# Fitting a nanobody to a response regulator

How does a binder grip a surface that mixes charged side chains, oily patches and the edge of a strand? Charges need partners, hydrocarbon needs cover, and exposed backbone needs well-aligned hydrogen bonds. A response regulator from Salinarimonas soli poses all three problems at one site.

Target: MTVTVLFVEDDPDLRDVIAYELDLAGFKVLTAGTGEEALEILRERPGAVDWLFTDIRLPGLIDGWRVADEFRFTYPLRPVIFATGAAQERSRDMIESLFMRKPYRASEIVSAFHVLREGWFSCGDDVEALRHIKQRPLGPKLSWAPPGEEPAVAGWKA

Starting nanobody: QVQLQESGGGSVQAGGSLRLSCVASGSTSGIVDMDWYRQAPGKQRELVAGISSSGSTTYGDFVKGRFTISRDNAKNTVYLQMDSLKPEDTAVYYCAALEELGPLLFLGYWGHGTQVTVSS

In silico complex, binder last:
């Protein structure tokens, strides 16, 4: 079973390298260079994206927080991973969230994604996938259910 | 998992001092960064200070040497010493922590906040 990742990254060289390495590691990768493009993919391919991996800062009017809000509103139990360069970027985080700290190399992202996949297995049943992540056998337990079980959109006022 | 509890907030006159504490409990061995954020009514939350497990510190630009973050690893506690307080420092102060789950992969946690009020 293959996990489909929507990877939102505005640097085309970095986007291509990381997408290639994730594909070699057994992930299906959809890419977007802007928040607007990411939202279009989410709307055009309902249910197709298992994980969102996005920069917080994106060009244009739609940042990574807005992309995550739209994704979580529809799929509140699917993982979101934010790429962040500074602690100040977490200031809009309203729930417990997963982060990848920049700068990073493709190999470090692949390693992190293996950790996440071991705690979660891709299937057609989102409830079953959540149970496996919460019971991750080889690493720290992960919980990405929002605090209070609410979508991030509801907390988007900050 | 990890729970964070802030304490030490309160009311003080301008020019005064407060010391905030944040205790981490639960499965704390993976905690690598602990930070203080603040949020005033109607404003976005902003970074005040951060400290890594190795003791490296960062501060928000508005701090200008008035605050000092420190960490007691034996007590799983981070402190924020706030001196020369100004009315503009009035806010709810939140503790935050990052747990390392794998290479560069982190899970973020938030405390419930403690009120700091600085009167003129």
């Amino acid at each position: 079973m293959t996990v489909t990742v929507l990877f939102v990254e505005d640097d085309p060289d970095l986007r291509d390298v990381i997408a290639y390495e994730l594909d070699l590691a057994g992930f299906k990768v959809l890419t977007a260079g802007t928040g607007e493009e990411a939202l279009e993919i989410l709307r055009e391919r309902p249910g197709a994206v298992d994980w969102l991996f996005t920069d917080i800062r994106l060009p244009g009017l739609i940042d990574g927080w807005r992309v995550a809000d739209e994704f979580r509103f529809t799929y509140p139990l699917r993982p979101v991973i934010f790429a962040t360069g500074a602690a100040q970027e977490r200031s809009r985080d309203m729930i417990e969230s997963l982060f990848m700290r920049k700068p990073y190399r493709a190999s470090e992202i692949v390693s992190a994604f293996h950790v996440l996949r071991e705690g979660w297995f891709s299937c057609g049943d989102d409830v079953e996938a959540l149970r496996h992540i919460k019971q991750r056998p080889l690493g720290p337990k992960l919980s990405w259910a929002p605090p209070g079980e609410e979508p991030a959109v509801a907390g988007w006022k900050a | 998992q990890v729970q964070l509890q802030e304490s030490g907030g309160g009311s003080v006159q301008a020019g005064g001092s407060l010391r905030l504490s944040c205790v981490a409990s639960g499965s704390t061995s993976g905690i690598v960064d602990m930070d203080w954020y603040r949020q005033a009514p109607g404003k976005q939350r902003e970074l005040v200070a951060g400290i890594s497990s190795s003791g490296s510190t960062t501060y928000g630009d508005f701090v200008k040497g008035r605050f000092t973050i420190s960490r007691d690893n034996a007590k799983n506690t981070v402190y924020l010493q706030m001196d020369s307080l100004k009315p503009e420092d009035t806010a709810v102060y939140y503790c935050a922590a990052l747990e390392e789950l794998g290479p560069l992969l982190f899970l973020g946690y938030w405390g419930h906040g403690t009120q700091v009020t600085v009167s003129s």

All structures and binding outcomes here come from computation, and none from measurement. Numbering is sequential along each chain, not an antibody scheme, and residues are the binder's unless marked as the target's.

At the start, CDR3 pairs its backbone with target S97, F99 and R101. CDR1 supplies two salt bridges, while framework residues Y37, R45, L47 and W110 meet the stretch from target A87 to D93. Each round is compared with the template, the best design so far.

## Round 1: L104W and F106Y

What follows from enlarging two CDR3 side chains?

Prediction: The pair is computed to be unfavorable. In the template, L104 and F106 make backbone hydrogen bonds to target R101 and F99, respectively. L104 also rests against target Y104 and E108, and F106 against target R101. The variant has no reliable placement, perhaps because added bulk disturbs the pairing.

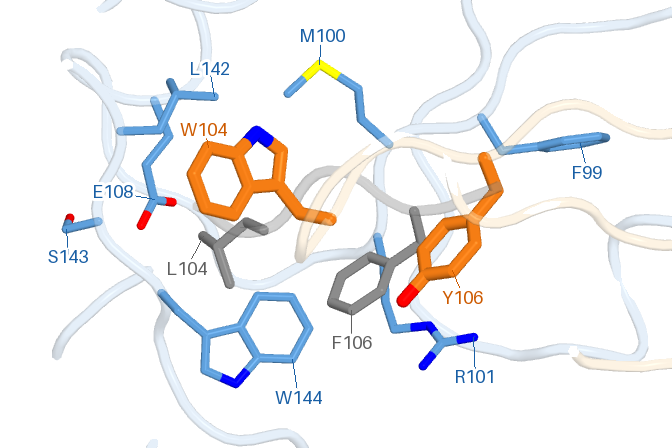
L104W and F106Y near target F99, R101 and E108, with old side chains gray, new ones orange and target residues blue. Only one of the repeated predictions is pictured each time, with dashes for its possible hydrogen bonds; the text goes by what most predictions agree on, which may be fewer bonds.

## Round 2: D33S and D35V

What if both CDR1 aspartates become neutral?

Prediction: The variant is far inferior by the score. D33 forms a salt bridge with target R101, and D35 with target R90. Neither serine nor valine can balance an arginine's charge, which may explain why no dependable pose remains.

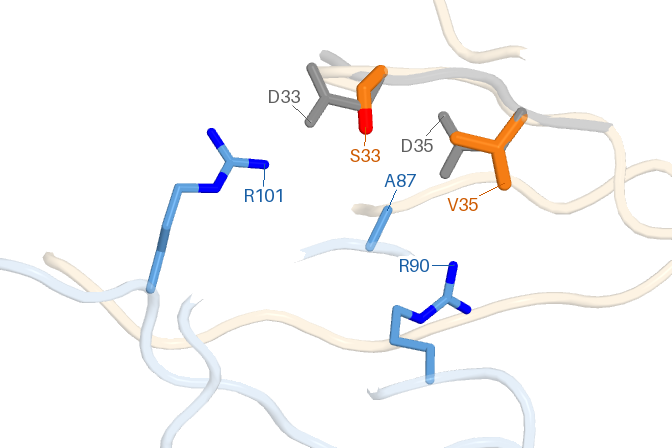
D33S and D35V overlaid on the earlier pose, near target R90 and R101.

## Round 3: L104G and F106S

How do small residues fare at these CDR3 positions?

Prediction: The change is computed to be favorable and becomes the template. Both backbone bonds to target R101 and F99 survive, although the side-chain packing disappears. The pose shifts, and R45 gains contact with target M94. The backbone pairing appears to matter more here than the lost packing.

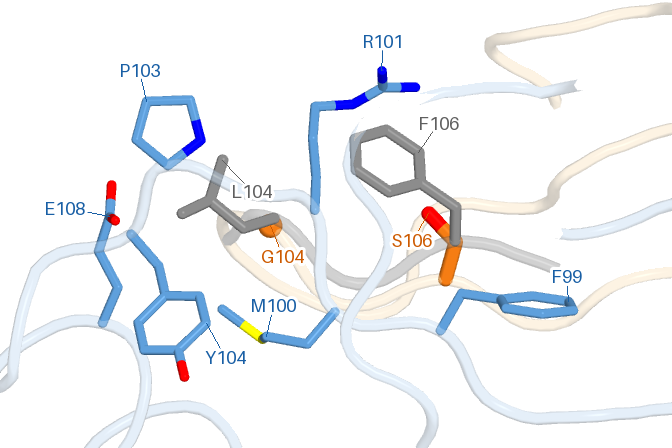
L104G and F106S near target F99, R101, Y104 and E108.

## Round 4: L105S and Y109G

What happens when two more CDR3 residues shrink?

Prediction: This pair is computed to be strongly unfavorable. L105 lies against target M100, A112 and L116, and Y109 against target E96. Afterward, the binder cannot be placed with confidence. Uncovering the oily patch is a plausible cause, though the two swaps are not separated.

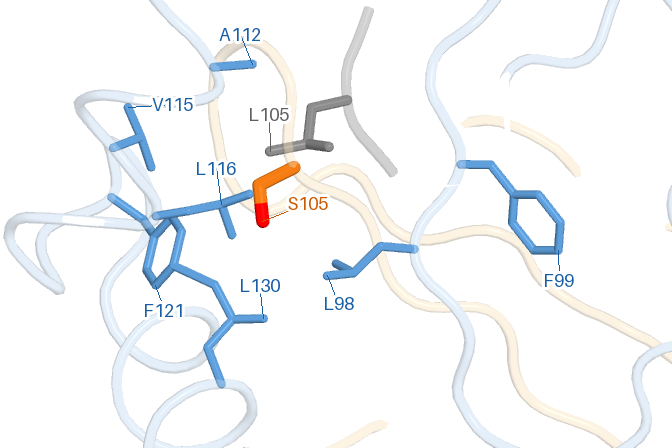
L105S overlaid on the earlier pose, near target A112, V115 and L116.

## Round 5: L105N and L107F

How do an amide and an aromatic ring compare with two leucines?

Prediction: By the score, they are greatly inferior. L105 covers the same hydrophobic patch, and L107 touches target L98. No convincing complex forms. Asparagine may be too polar for its surroundings, phenylalanine too large, or both.

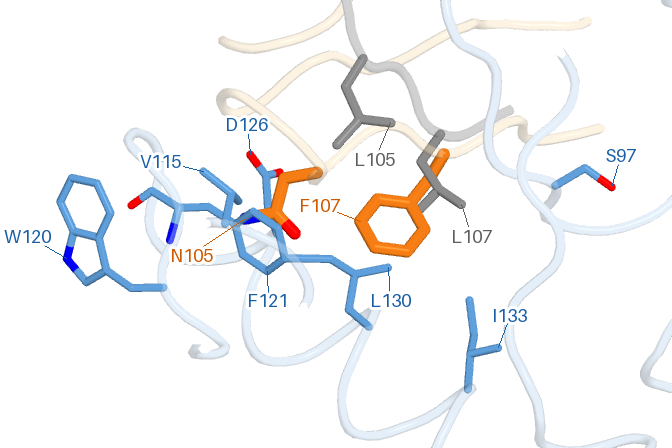
L105N and L107F overlaid on the earlier pose, near target V115, F121 and L130.

## Round 6: G104L and S106Y

What does leucine at 104 do alongside tyrosine at 106?

Prediction: The combination is computed to be highly unfavorable. G104 and S106 hold target R101 and F99 through backbone bonds, and the variant has no settled pose. The starting design accommodates L104, so suspicion falls on Y106, also present in round 1, but tyrosine is never tested alone.

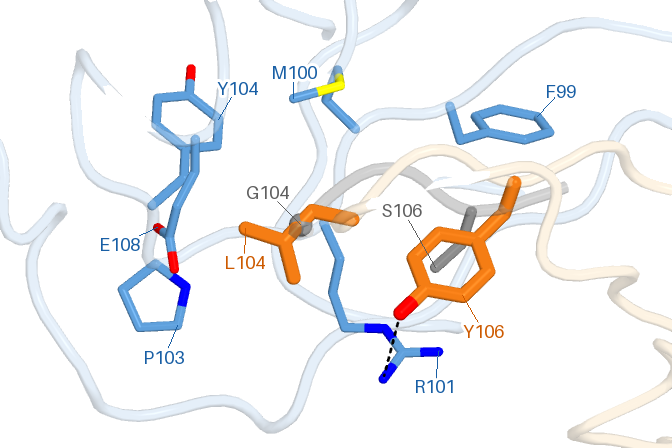
G104L and S106Y near target F99, R101 and Y104.

## Round 7: D33L and S106D

Suppose CDR1 loses an acid while CDR3 gains one?

Prediction: The result is much inferior by the score. In this template D33 only grazes target R90, while S106 bonds to the backbone of target F99. The variant's placement is uncertain, and these contacts do not reveal which swap is responsible.

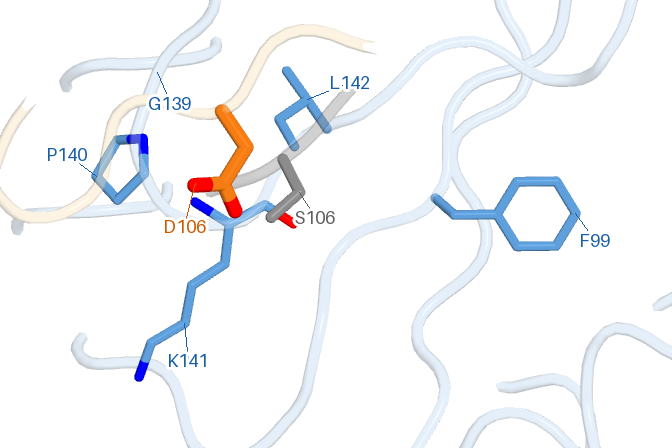
S106D near target F99, K141 and L142.

## Round 8: L98G and G104A

What comes of removing one CDR3 side chain and adding a methyl elsewhere?

Prediction: Together the swaps are computed to be very unfavorable. Binder L98 leans on target R90 and F99, and G104 pairs with target R101. No trustworthy pose emerges. Glycine gives up packing at 98, while alanine restricts the backbone at 104, and either could matter.

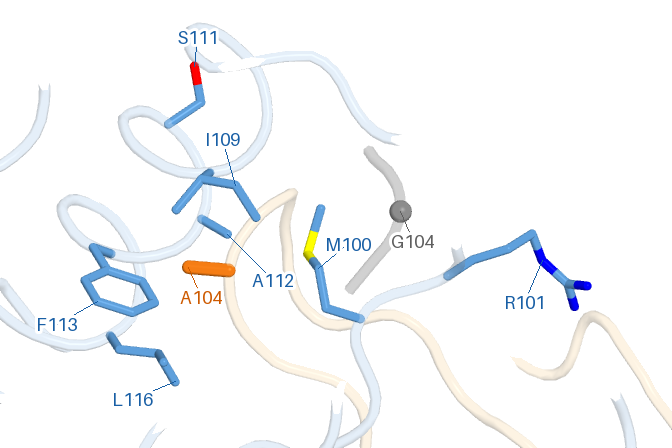
G104A overlaid on the earlier pose, near target M100, R101 and A112.

## Round 9: S106N and G108S

How does CDR3 respond to an amide at 106 and a hydroxyl at 108?

Prediction: The variant is superior by the score and takes over as template. N106 keeps the backbone bond to target F99 and adds a hydrogen bond to target R101. S108 keeps glycine's backbone bond to target S97, adds bonds to target D93 and the backbone of target I95 and S97, and touches target F99.

The pose shifts, and R45 loses its backbone bond to target S91. The new polar contacts probably outweigh that loss, though the two swaps share the credit.

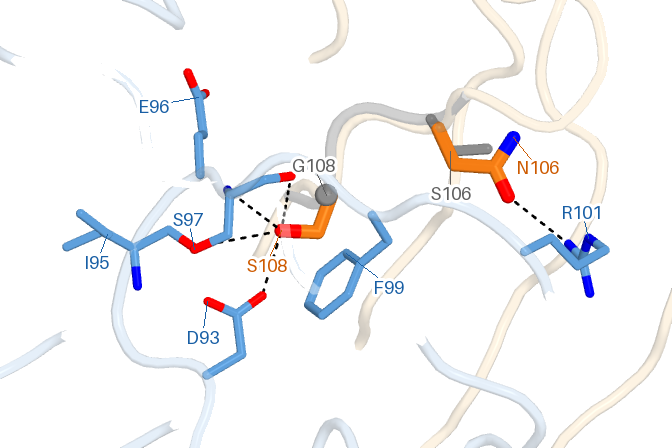
S106N and G108S near target D93, I95, S97, F99 and R101.

## Round 10: S108L

What does leucine do in place of this serine?

Prediction: The swap is computed to be unfavorable. L108 retains the backbone pairing with target S97 and the contact with target F99, but loses serine's other hydrogen bonds. W110 also loses its bond to target D93. R45 gains bonds to target Q88 and S91, apparently too little compensation. This single swap suggests that the small hydroxyl suits the target's polar loop.

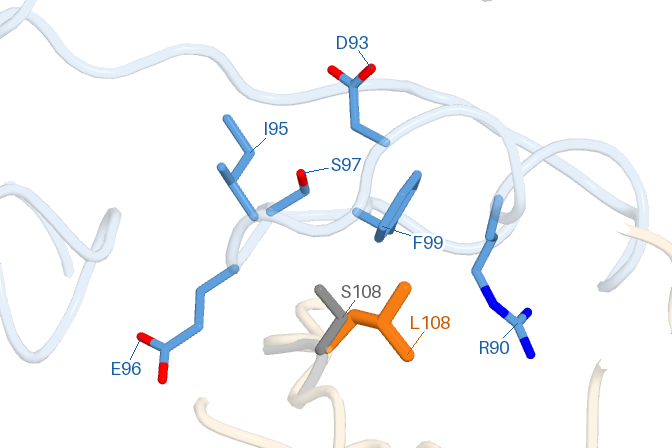
S108L near target D93, I95, S97 and F99.

## Round 11: G104S and L107F

What if 104 takes a hydroxyl and 107 a ring?

Prediction: The score puts this variant far inferior to the template. G104 pairs with target R101, and L107 lies along target E96, S97 and L98. The new design finds no clear pose. Crowding at either position is possible, and both L107F variants carry a second swap that could be at fault.

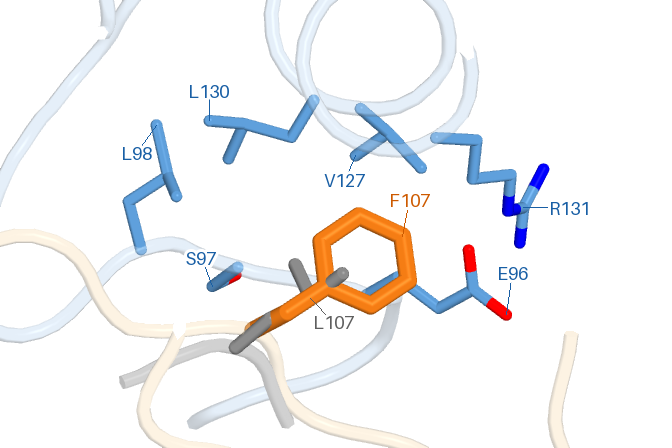
L107F overlaid on the earlier pose, near target E96, S97, L98 and L130.

## Round 12: Y59G and Y109L

What is the effect of replacing tyrosines in CDR2 and CDR3?

Prediction: The pair is computed to be roughly neutral, and the template stays. Y59 merely brushes target Q88, and G59 makes no lasting contact. L109 rests on target E96 as tyrosine does. Neither ring seems essential, which points toward L105S as the larger problem in round 4.

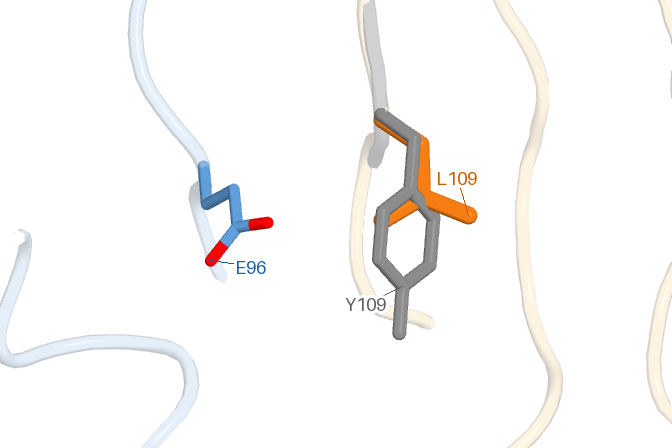
Y109L beside target E96, with the old binder overlaid on the new pose.

## Round 13: Y59T and G104A

How does threonine at 59 combine with alanine at 104?

Prediction: This design is markedly inferior by the score. Y59 has only its faint contact with target Q88, whereas G104 bonds to target R101. The modelled complex becomes unreliable. Since position 59 tolerates glycine in round 12, alanine at 104 is the likelier cause.

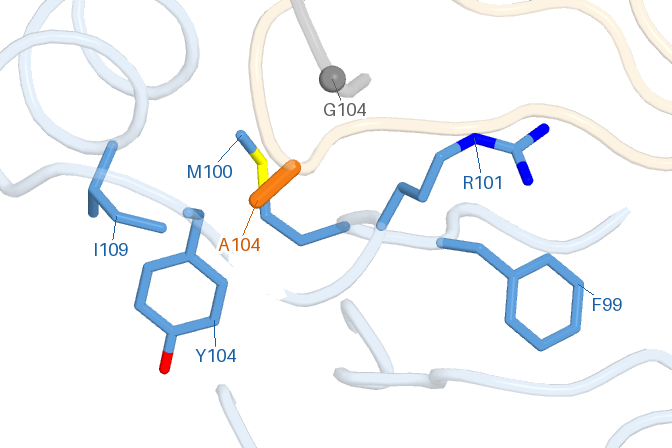
G104A overlaid on the earlier pose, near target M100, R101 and Y104.

## Round 14: L105R

What does arginine bring to position 105?

Prediction: It is computed to be sharply unfavorable. Leucine covers target M100, A112 and L116, and with arginine no credible pose remains. Burying a charge among those side chains would be costly. The serine and asparagine variants fit the same inference, that this position needs a hydrophobic residue.

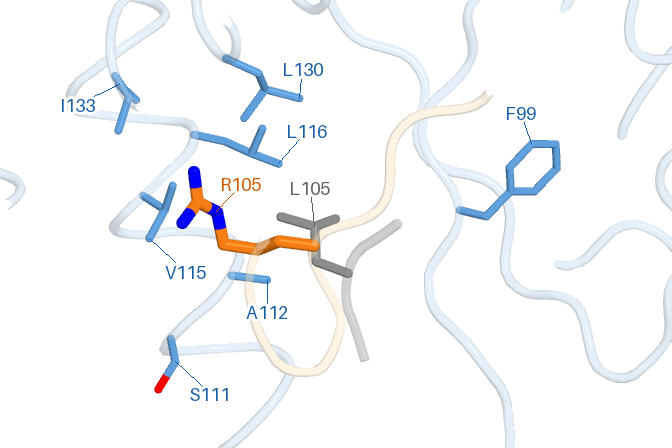
L105R overlaid on the earlier pose, near target A112, V115 and L116.

## Round 15: D35L

What happens when only this CDR1 aspartate changes?

Prediction: Leucine is far inferior by the score. It cannot replace the salt bridge from D35 to target R90, and the pose becomes doubtful. As with valine in round 2, the target's arginine would face hydrocarbon instead of an opposite charge.

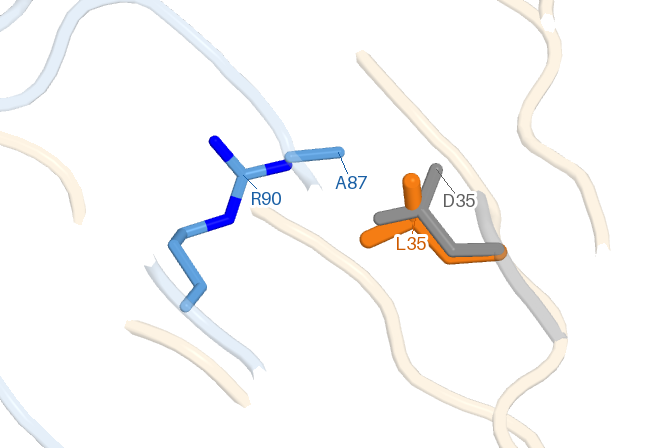
D35L overlaid on the earlier pose, near target A87 and R90.

## Round 16: G104E

How does glutamate fare at 104?

Prediction: The swap is computed to be heavily unfavorable. Glycine bonds to the backbone of target R101, and despite that arginine's positive charge, the glutamate variant has no secure placement. The current pose may need glycine's small size or flexibility, even though the starting pose accepts leucine.

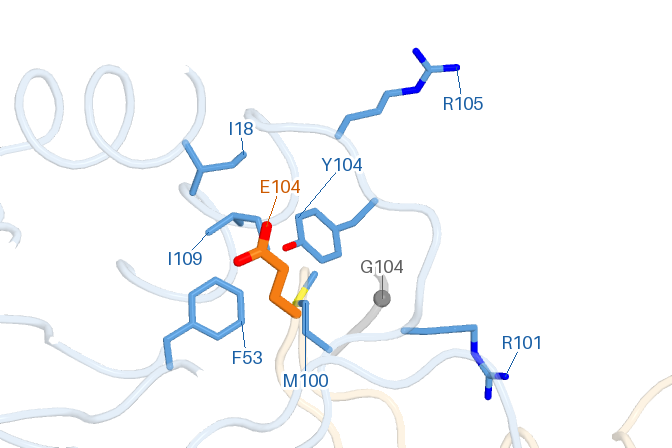
G104E overlaid on the earlier pose, near target R101, Y104 and R105.

## Round 17: L98Q

What if this CDR3 leucine becomes an amide?

Prediction: By the score, glutamine is much inferior. Binder L98 sits against target R90, and Q98 yields no well-defined complex. Arginine has a hydrocarbon stem that leucine can cover. Losing that cover would also fit the glycine variant in round 8.

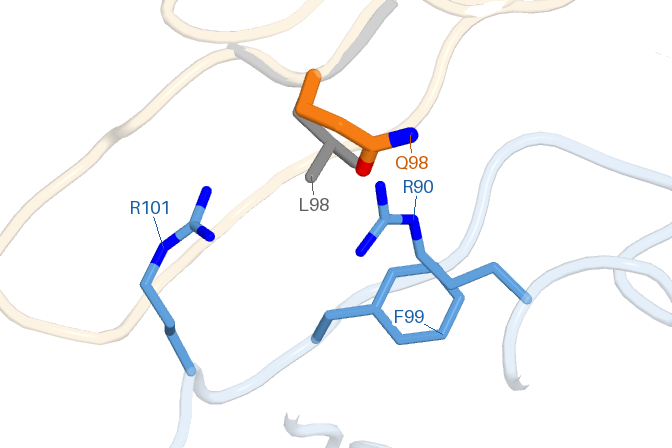
L98Q overlaid on the earlier pose, near target R90, F99 and R101.

## Round 18: G102L

What does leucine do in place of this CDR3 glycine?

Prediction: The swap is computed to be favorable and gives the new template. G102 has no steady contact, whereas L102 reaches target A112 and V115 on a helix. D33 loses a salt bridge to target R101, and L105 loses contact with target L116. Covering more of the oily helix surface probably repays both losses.

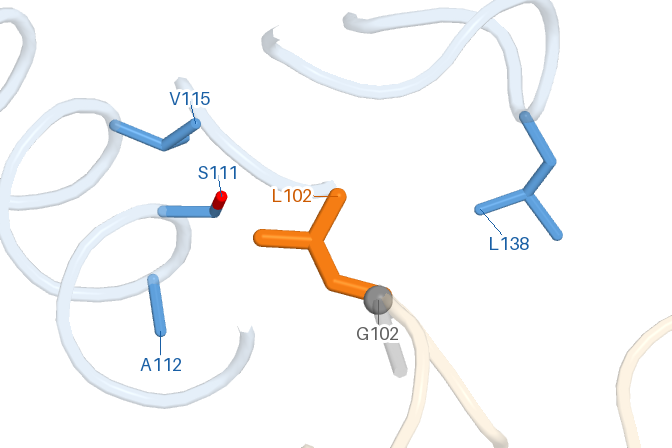
G102L near target S111, A112 and V115.

## The resulting design

The best design carries G102L, L104G, F106N and G108S. It is far superior to the start by the score, and its interface is predicted with confidence.

Final nanobody: QVQLQESGGGSVQAGGSLRLSCVASGSTSGIVDMDWYRQAPGKQRELVAGISSSGSTTYGDFVKGRFTISRDNAKNTVYLQMDSLKPEDTAVYYCAALEELLPGLNLSYWGHGTQVTVSS

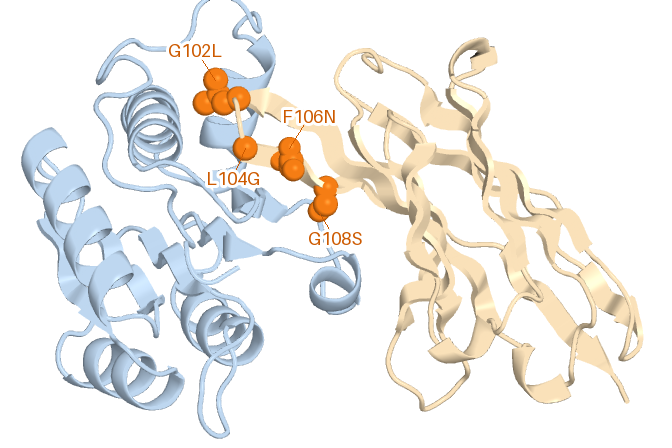
The final complex, with the target pale blue, the binder pale orange and changed side chains as orange spheres.

## What this target wants

The predictions favor a CDR3 that pairs with the target's strand, with G104, N106 and S108 bonding to the backbone of target R101, F99 and S97. Glycine suits 104 in this pose. Serine and asparagine both serve at 106, and asparagine's extra bond to target R101 is absent from the final model. At 108, a small hydroxyl is preferred for reaching target D93 and I95.

Around that pairing, the predictions favor leucines: 102 and 105 over the hydrophobic patch around target A112, 98 against target R90, and 107 along target E96 to L98. An acid at 35 balances target R90. Framework residues Y37, R45, L47 and W110 complete the interface, though no swap tests them, while 59 and 109 appear more forgiving.

The swaps to avoid, by these predictions, put polar residues at 98 or 105, hydrocarbon at 35 or 108, or a side chain back at 104. Tyrosine at 106 and phenylalanine at 107 also look risky, although each appears only alongside another swap.